# Designing a minibinder for a plant AMMECR1 domain-containing protein

An arginine on one of the target's strands stands out at this site, meeting two acidic side chains, another arginine and the backbone of the starting binder. The target is an AMMECR1 domain-containing protein from Mesangiospermae, possibly a single domain of it, and the binder is a 68-residue miniprotein.

Target sequence: MVVATEEMAVYCFDTLVAHYSGEQPPPPAFEEGVHPLFVTWKKATNGSEPRLRGCIGTLEPRQIVSGFKDYALTSALRDRRFSPIQSKELPYLECTVSILTEYEIALNHLDWEVGKHGLIIEFTDPDYNVRRSGTYLPEVAAHEGWTQLETIDSLMRKAGYNGTITESLRKKIRVTRYQSTLYTMHYGEYTAYVKKNRGEINGAPIVNGFKPGQ

Starting binder: EEVIDVLDVEEEFKEKYGSELRIDPNAYVDPFYFDFKVYINGKSRPRVTFDELIEIVKELGLESLIRR

Modelled complex:
Amino acid sequence: MVVATEEMAVYCFDTLVAHYSGEQPPPPAFEEGVHPLFVTWKKATNGSEPRLRGCIGTLEPRQIVSGFKDYALTSALRDRRFSPIQSKELPYLECTVSILTEYEIALNHLDWEVGKHGLIIEFTDPDYNVRRSGTYLPEVAAHEGWTQLETIDSLMRKAGYNGTITESLRKKIRVTRYQSTLYTMHYGEYTAYVKKNRGEINGAPIVNGFKPGQ
Amino acid sequence: EEVIDVLDVEEEFKEKYGSELRIDPNAYVDPFYFDFKVYINGKSRPRVTFDELIEIVKELGLESLIRR
Repeated sequence: MVVATEEMAVYCFDTLVAHYSGEQPPPPAFEEGVHPLFVTWKKATNGSEPRLRGCIGTLEPRQIVSGFKDYALTSALRDRRFSPIQSKELPYLECTVSILTEYEIALNHLDWEVGKHGLIIEFTDPDYNVRRSGTYLPEVAAHEGWTQLETIDSLMRKAGYNGTITESLRKKIRVTRYQSTLYTMHYGEYTAYVKKNRGEINGAPIVNGFKPGQ
Repeated sequence: EEVIDVLDVEEEFKEKYGSELRIDPNAYVDPFYFDFKVYINGKSRPRVTFDELIEIVKELGLESLIRR
């Protein structure tokens, strides 16, 4: 069972910090694996609640060392809903790393838990005789305040089904449920981690959370 | 493709018109489809697409914030 860890969030911060210096991040302190993943940046100033600053990831399994590196930068710099994150914003950022895991075929369209499970549905559109598929991340139904049934119907619409949703059709959908494991790190926690684990080398101070010679 | 910073739009709207605009992107619905909820003039409009948001920004006279 995979778990999102402190070291994964550290690697995402290392990657972003190294980007501003034109360098590569230090080697990761977590084991390689192959999982779908997301990187989320949020920003908060003056004690306000954090607001989304970038969030990009993949539903396709990726090697997580290269994946976290790639998506840390993509989420920070290439989310078209936002301007690229600038180095001066770092003190106000938090990073959440997300890994999707524990995929199971559900017994029926209601065999899952709002707030715990994401969904993948597959079904045949009876009006056009084509396969349709859609996915919701675990947080979606809870965020929207939806019941299980509302979530399923919404996901059928998202998958492109525009016909009548009957109970007979709902019972024919194939539901895969899955979970996410998350770790959230604020920049202050990141710099504390770097100080604790990378300290000074030969009297040289840590510069911008990055040790010389790494 | 077009790029916009929704936080900059909110800030510039407040500076230009003296009232509040809120643009809440939905990060958790589908990372490949960008839906928003927009609050303006005391009303909310859910499920605003990226293209619809671009049109709203143009209608508000803030098109200089749209980049490529």

All structures and effects on binding described here are computed, not measured.

That arginine is target R51, and its binder partners are E10, R22, I23 and D24. A target loop, R80 to S83, meets binder residues 3 to 6, while binder F34, F36 and F50 lie against its arginines. The binder's central loop reaches toward target F38, C55 and K158. Substitutions are always in the binder, and each mutant is compared with its parent, the best design so far.

## Mutant 1

V3→I, I4→L and E10→M together are predicted to destabilize the complex greatly. Methionine cannot keep the first helix's salt bridge to target R51, the binder shifts, and its R22 and I23 also lose that arginine. In the N-terminal loop, I3 still rests on target R80, but L4 loses the backbone hydrogen bond to target F82. The missing charge is a plausible cause, though it is not isolated.

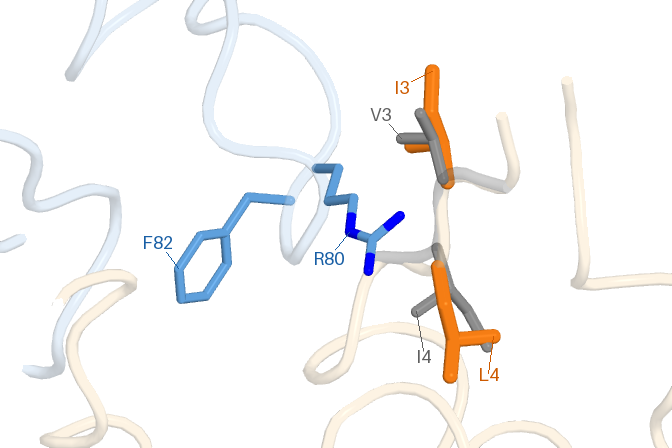
I4→L and V3→I beside target R80 and F82, with old side chains gray, new ones orange and target residues blue. The close-ups each come from a single predicted structure, whose polar contacts are dashed; the discussion ignores those that don't recur across predictions.

## Mutant 2

With E2→P, I4→M and D5→N, all in the N-terminal loop, predicted affinity falls sharply. Position 2 still only grazes target R80, and M4 retains both backbone hydrogen bonds. N5 still bonds to target S83 but lacks the aspartate's bond to that residue's backbone. So small a contact change does not readily explain the loss.

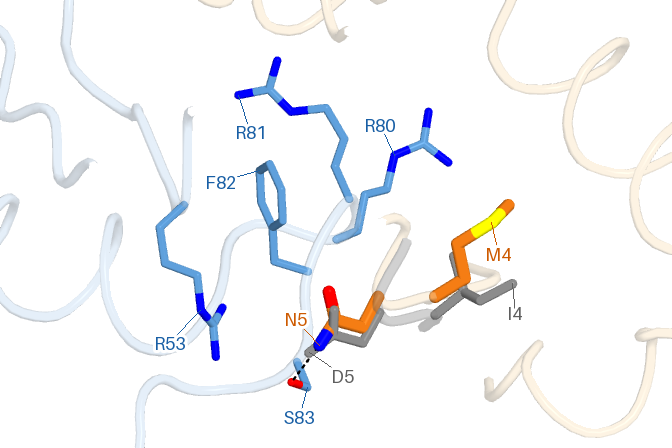
D5→N and I4→M with target R53 and R80 to S83.

## Mutant 3

The combination of D24→S, D30→I and F50→Y ranks worse. Two salt bridges disappear, from the first strand's D24 to target R51 and from the central loop's D30 to target K158. I30 settles against target F38 and I56, while binder P31 leaves target F38. In the second helix, Y50 adds a hydrogen bond to the backbone of target R80. The new contacts apparently fail to offset those lost.

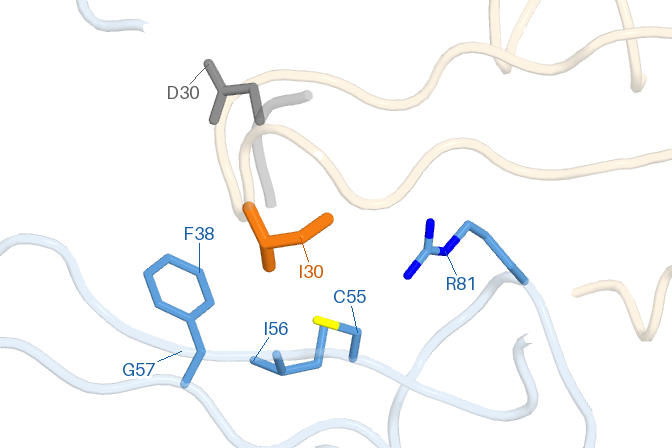
D30→I near target F38, C55 and I56, with the old binder laid onto the new pose.

## Mutant 4

R22→V alone is predicted to diminish binding. Binder R22, in the first strand, lies against target R51, so removing a like charge might seem helpful. Valine hardly reaches that arginine, however, and both binder D24's salt bridge to it and binder P31's contact with target F38 vanish. The long side chain's packing may outweigh the repulsion.

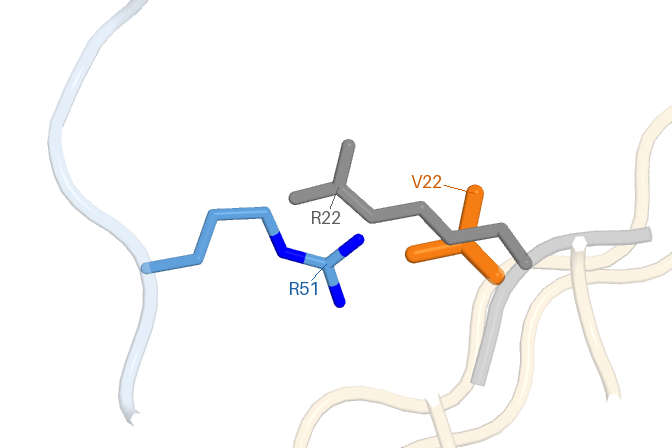
R22→V next to target R51.

## Mutant 5

I4→V, L7→F and F50→I are jointly predicted to be deleterious. V4 preserves the backbone bonds, and I50 still lies against target R80 and R81. In the first helix, F7 makes fuller contact than leucine with target R51, R53 and F82. Binder E2 and Y28 gain contacts too, so the contacts leave this outcome unexplained.

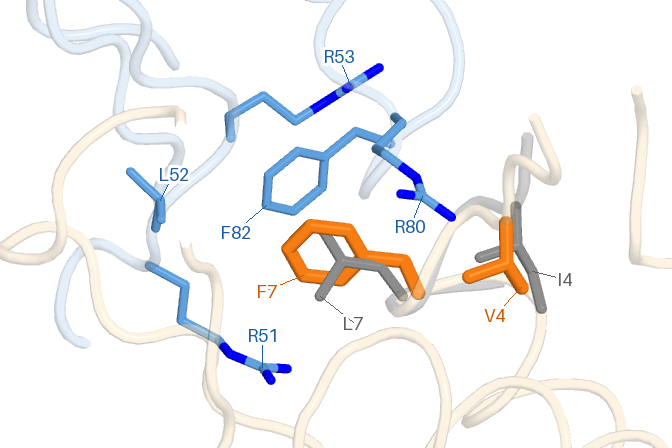
L7→F and I4→V among target R51, L52, R53, R80 and F82.

## Mutant 6

The mutant carrying E1→D, E10→D and V29→I ranks far worse. It cannot be placed reliably on the target, so its contacts are unknown. In the parent, E1 merely brushes target R80, E10 pairs with target R51, and the backbone of V29 bonds to target K158. All three substitutions are conservative, and this mutant cannot separate their effects.

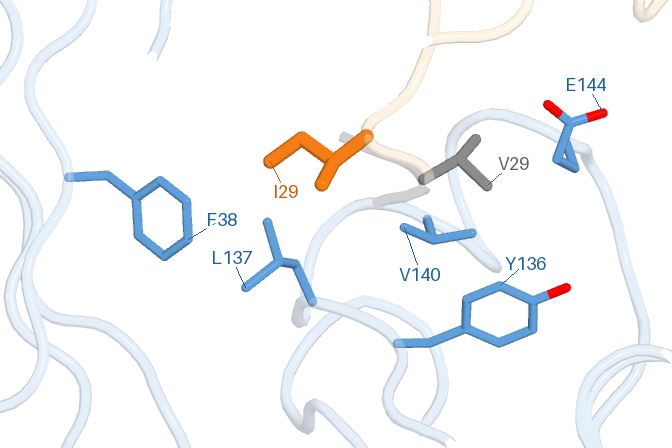
V29→I laid onto the parent's pose, near target F38, L137, V140 and E144.

## Mutant 7

E10→D by itself is predicted to destabilize the complex severely. Again no dependable binding mode emerges, so this substitution could account for the previous result. Aspartate keeps the charge but is one methylene shorter, which suggests that the salt bridge from the helix to target R51 needs glutamate's reach.

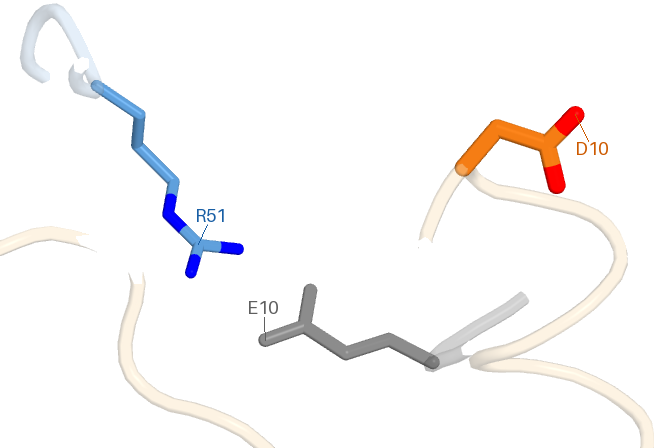
E10→D laid onto the parent's pose beside target R51.

## Mutant 8

A27→D is predicted to be about neutral. The central-loop alanine nestles against target L52 and C55, whereas aspartate only skims those residues and target L137. That small hydrophobic contact seems dispensable, and the charge finds no partner. The starting design remains the parent.

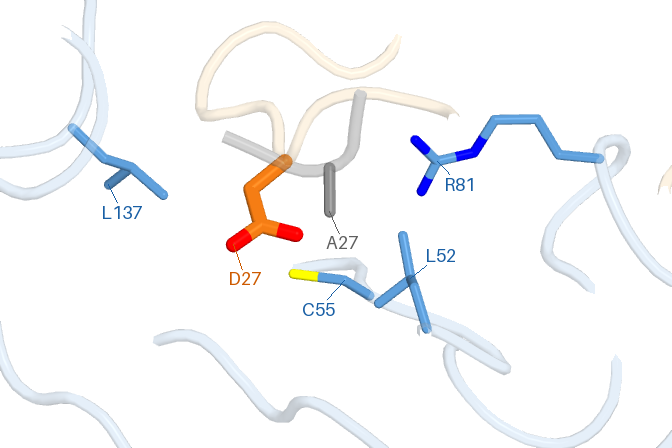
A27→D with target L52, C55, R81 and L137.

## Mutant 9

K16→L, V29→G and Y33→Q together are predicted to boost binding. In the central loop, position 29 trades its backbone hydrogen bond to target K158 for one to the backbone of target C55, perhaps helped by glycine's flexibility. Q33 touches and hydrogen-bonds to target K158, where tyrosine had no lasting contact. Binder N26 gains bonds to target R81 and binder Y28 meets target L137, although binder P31 leaves target F38.

Position 16, in the first helix, stays off the interface. Loop rearrangement is a reasonable explanation, but no single substitution can be credited. All three carry forward in the new parent.

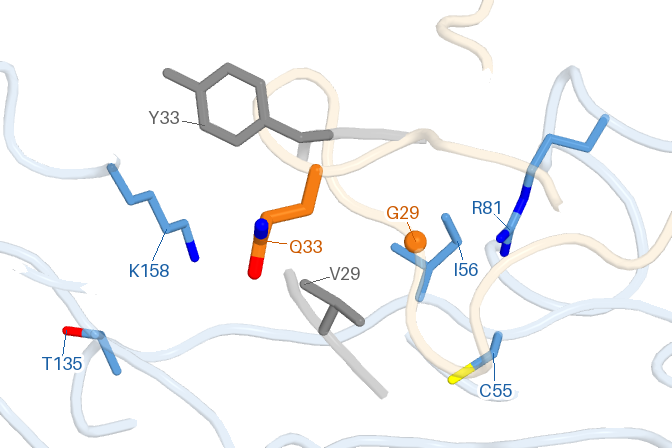
V29→G and Y33→Q near target C55, R81 and K158, with the old binder laid onto the new pose.

## Mutant 10

After E2→D, D5→M and N26→M, predicted affinity falls steeply. The mutant's placement is too uncertain to assign contacts. In the parent, E2 is peripheral, but D5 hydrogen-bonds to target S83 and N26 to target R81. Methionine is a poor substitute for either polar side chain, so either loss may matter.

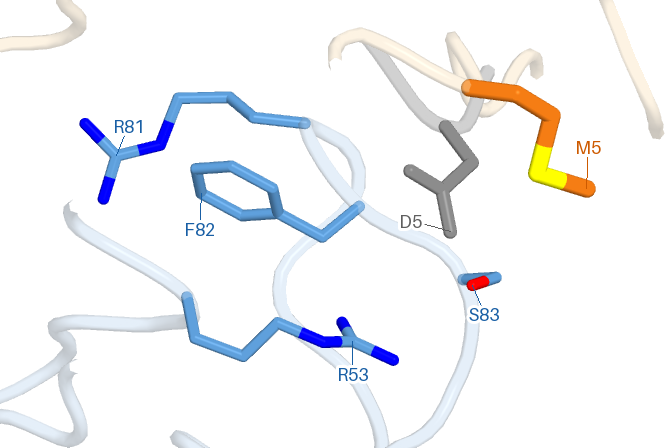
D5→M with target R53, R81, F82 and S83.

## Mutant 11

V3→E, I23→W and Y28→Q are predicted to be strongly deleterious as a set. No trustworthy pose results. The parent's V3 leans on target R80, its Y28 on target L137, and its I23 bonds through the backbone to target R51. A bulky tryptophan might disturb that strand, but the cause is unresolved.

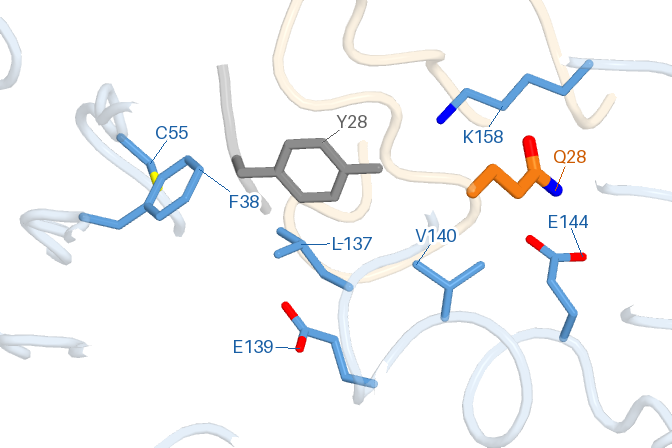
Y28→Q laid onto the parent's pose, near target L137, E139, V140 and K158.

## Mutant 12

Combining E2→G, Q33→E and F50→D is predicted to diminish binding greatly. Position 2 remains marginal. E33 loses glutamine's contacts with target K158 despite its complementary charge. D50 scarcely reaches target R80, where phenylalanine lay against both loop arginines. Binder F34 also loses target R80, and binder N26 its backbone bond to target R81. Placing acids near basic residues evidently does not guarantee salt bridges.

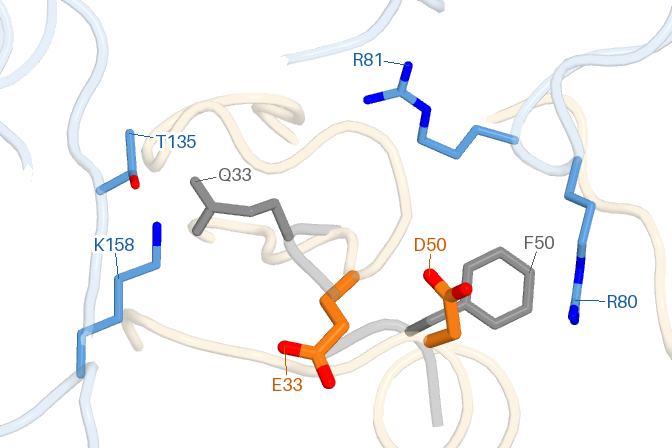
F50→D and Q33→E with target R80, R81, T135 and K158.

## Mutant 13

The single substitution F34→W ranks worse. The larger ring in the central loop stays on target R81 but exchanges target R80 for I56, and binder N26 loses a hydrogen bond to target R81. In this parent, the indole may fit only at the expense of contacts with the arginine pair.

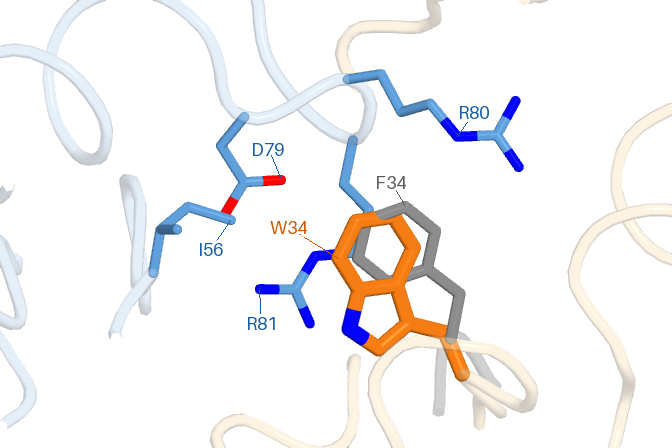
F34→W among target I56, D79, R80 and R81.

## Mutant 14

With F50→S alone, predicted affinity falls a long way. Serine makes no persistent target contact, giving up phenylalanine's packing against target R80 and R81. Binder F34 loses target R80 as well, and binder N26 loses a bond to target R81. Arginines offer aliphatic stems and flat guanidinium faces, and a large ring here probably helps hold them against neighboring binder residues.

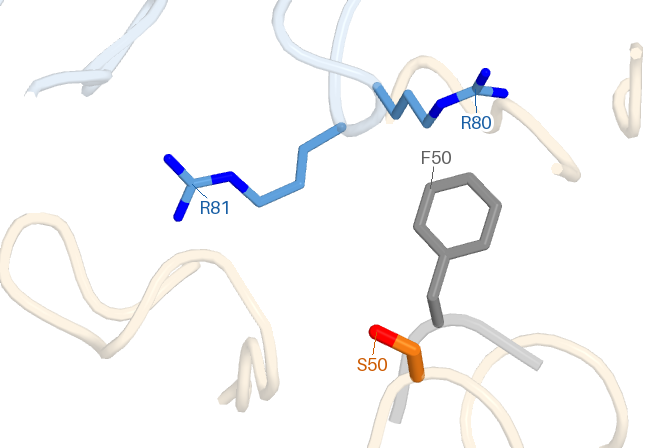
F50→S beside target R80 and R81.

## Mutant 15

L7→Y is predicted to stabilize the complex. Leucine rests only on target F82, whereas tyrosine spans target R51, L52 and F82 and hydrogen-bonds to the backbone of target L52. Binder P25, P31 and F32 gain contacts with target F82, F38 and L59, respectively, while binder N26 and Y28 release target R81 and L137.

A ring with a polar tip appears to suit this patch. The phenylalanine in mutant 5 lacks that hydroxyl, but comes with other substitutions and another parent, so the comparison is only suggestive. Y7 carries forward in the new parent.

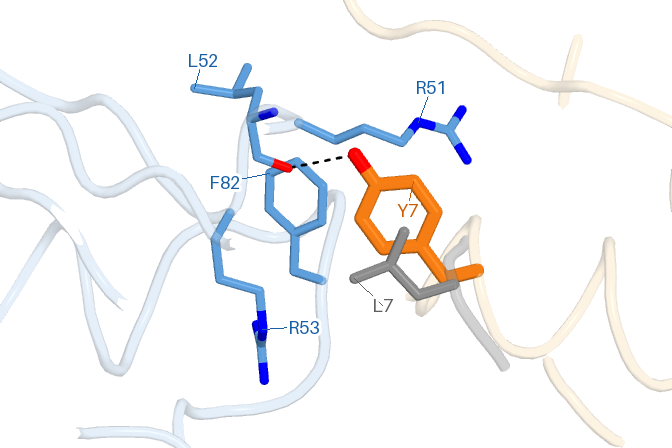
L7→Y with target R51, L52, R53 and F82.

## Mutant 16

E1→W, I23→Q and D24→A together rank far worse. The resulting pose is unreliable. In this parent, E1 forms a salt bridge with target R80 and D24 with target R51, and neither replacement can do so. Glutamine might also unsettle the strand where I23's backbone bonds to target R51. Their individual shares are unknown.

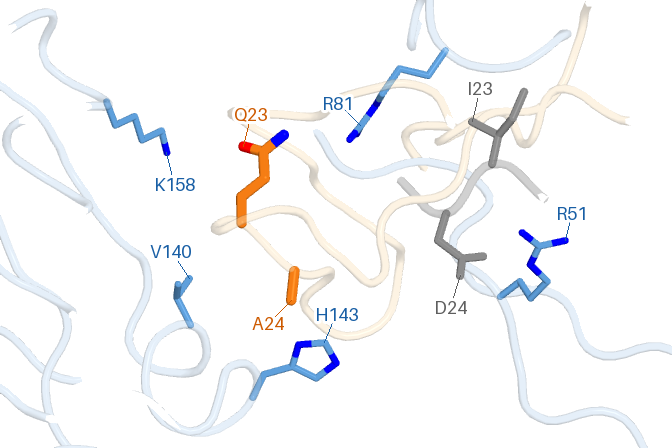
D24→A and I23→Q laid onto the parent's pose, with target R51, R81, V140, H143 and K158.

## Mutant 17

F34→W, now in the parent containing Y7, is predicted to be roughly neutral. Both rings contact target I56, R80 and R81, and binder E2 and I4 add contacts to the arginine pair. Unlike in mutant 13, tryptophan keeps target R80, which may explain why it is tolerated here. The substitution is not retained.

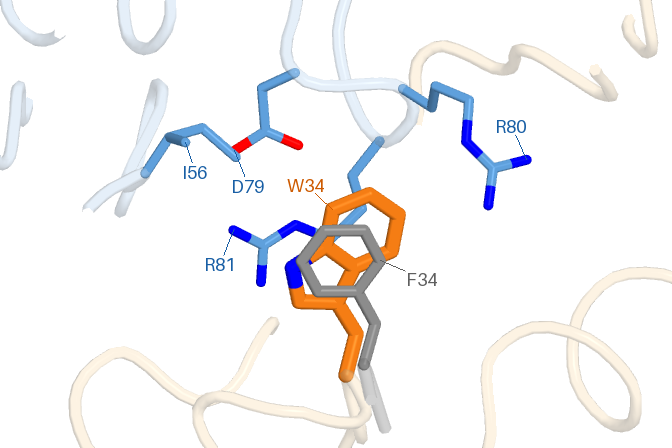
F34→W with target I56, D79, R80 and R81.

## The final design and what the target favors

The best design is mutant 15, which carries L7→Y, K16→L, V29→G and Y33→Q. It ranks better than the start, and its interface is predicted with confidence. The G29 and Q33 contacts of mutant 9 no longer appear, so those bonds should not be treated as requirements.

Final binder: EEVIDVYDVEEEFKELYGSELRIDPNAYGDPFQFDFKVYINGKSRPRVTFDELIEIVKELGLESLIRR

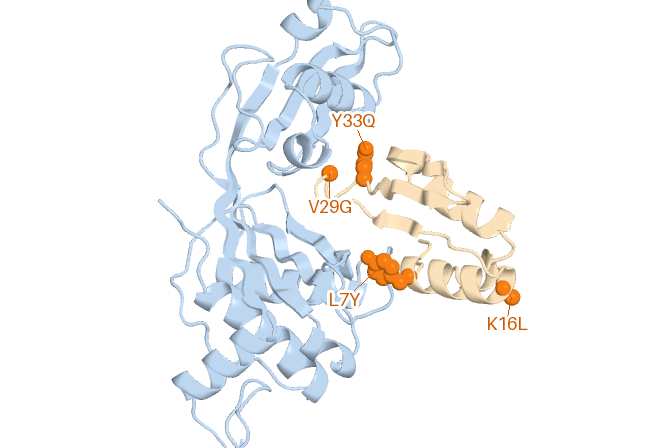
The whole final complex, with the target pale blue, the binder pale orange and side chains that differ from the start as orange spheres.

Around target R51, the predictions favor glutamate at binder position 10, arginine over valine at 22, and tyrosine at 7, which also reaches target L52 and F82. Against target R80 and R81, they favor phenylalanine at binder positions 50 and 34, with tryptophan at 34 neutral at best. Single substitutions support each of these preferences.

Evidence from combined substitutions is less direct. It favors keeping binder D5 against target S83, binder D24 against target R51, and the trio of L16, G29 and Q33. Backbone bonds from binder I4, V6 and I23 persist in the final design, as does binder F36's packing on target R81, though their contributions are not isolated.

The predictions discourage shortening binder E10, putting a small polar residue at binder position 50, and trading established salt bridges or hydrogen bonds for hydrophobic side chains. Overall, they favor well-placed acids around the target's strand arginine and aromatic rings against its two loop arginines.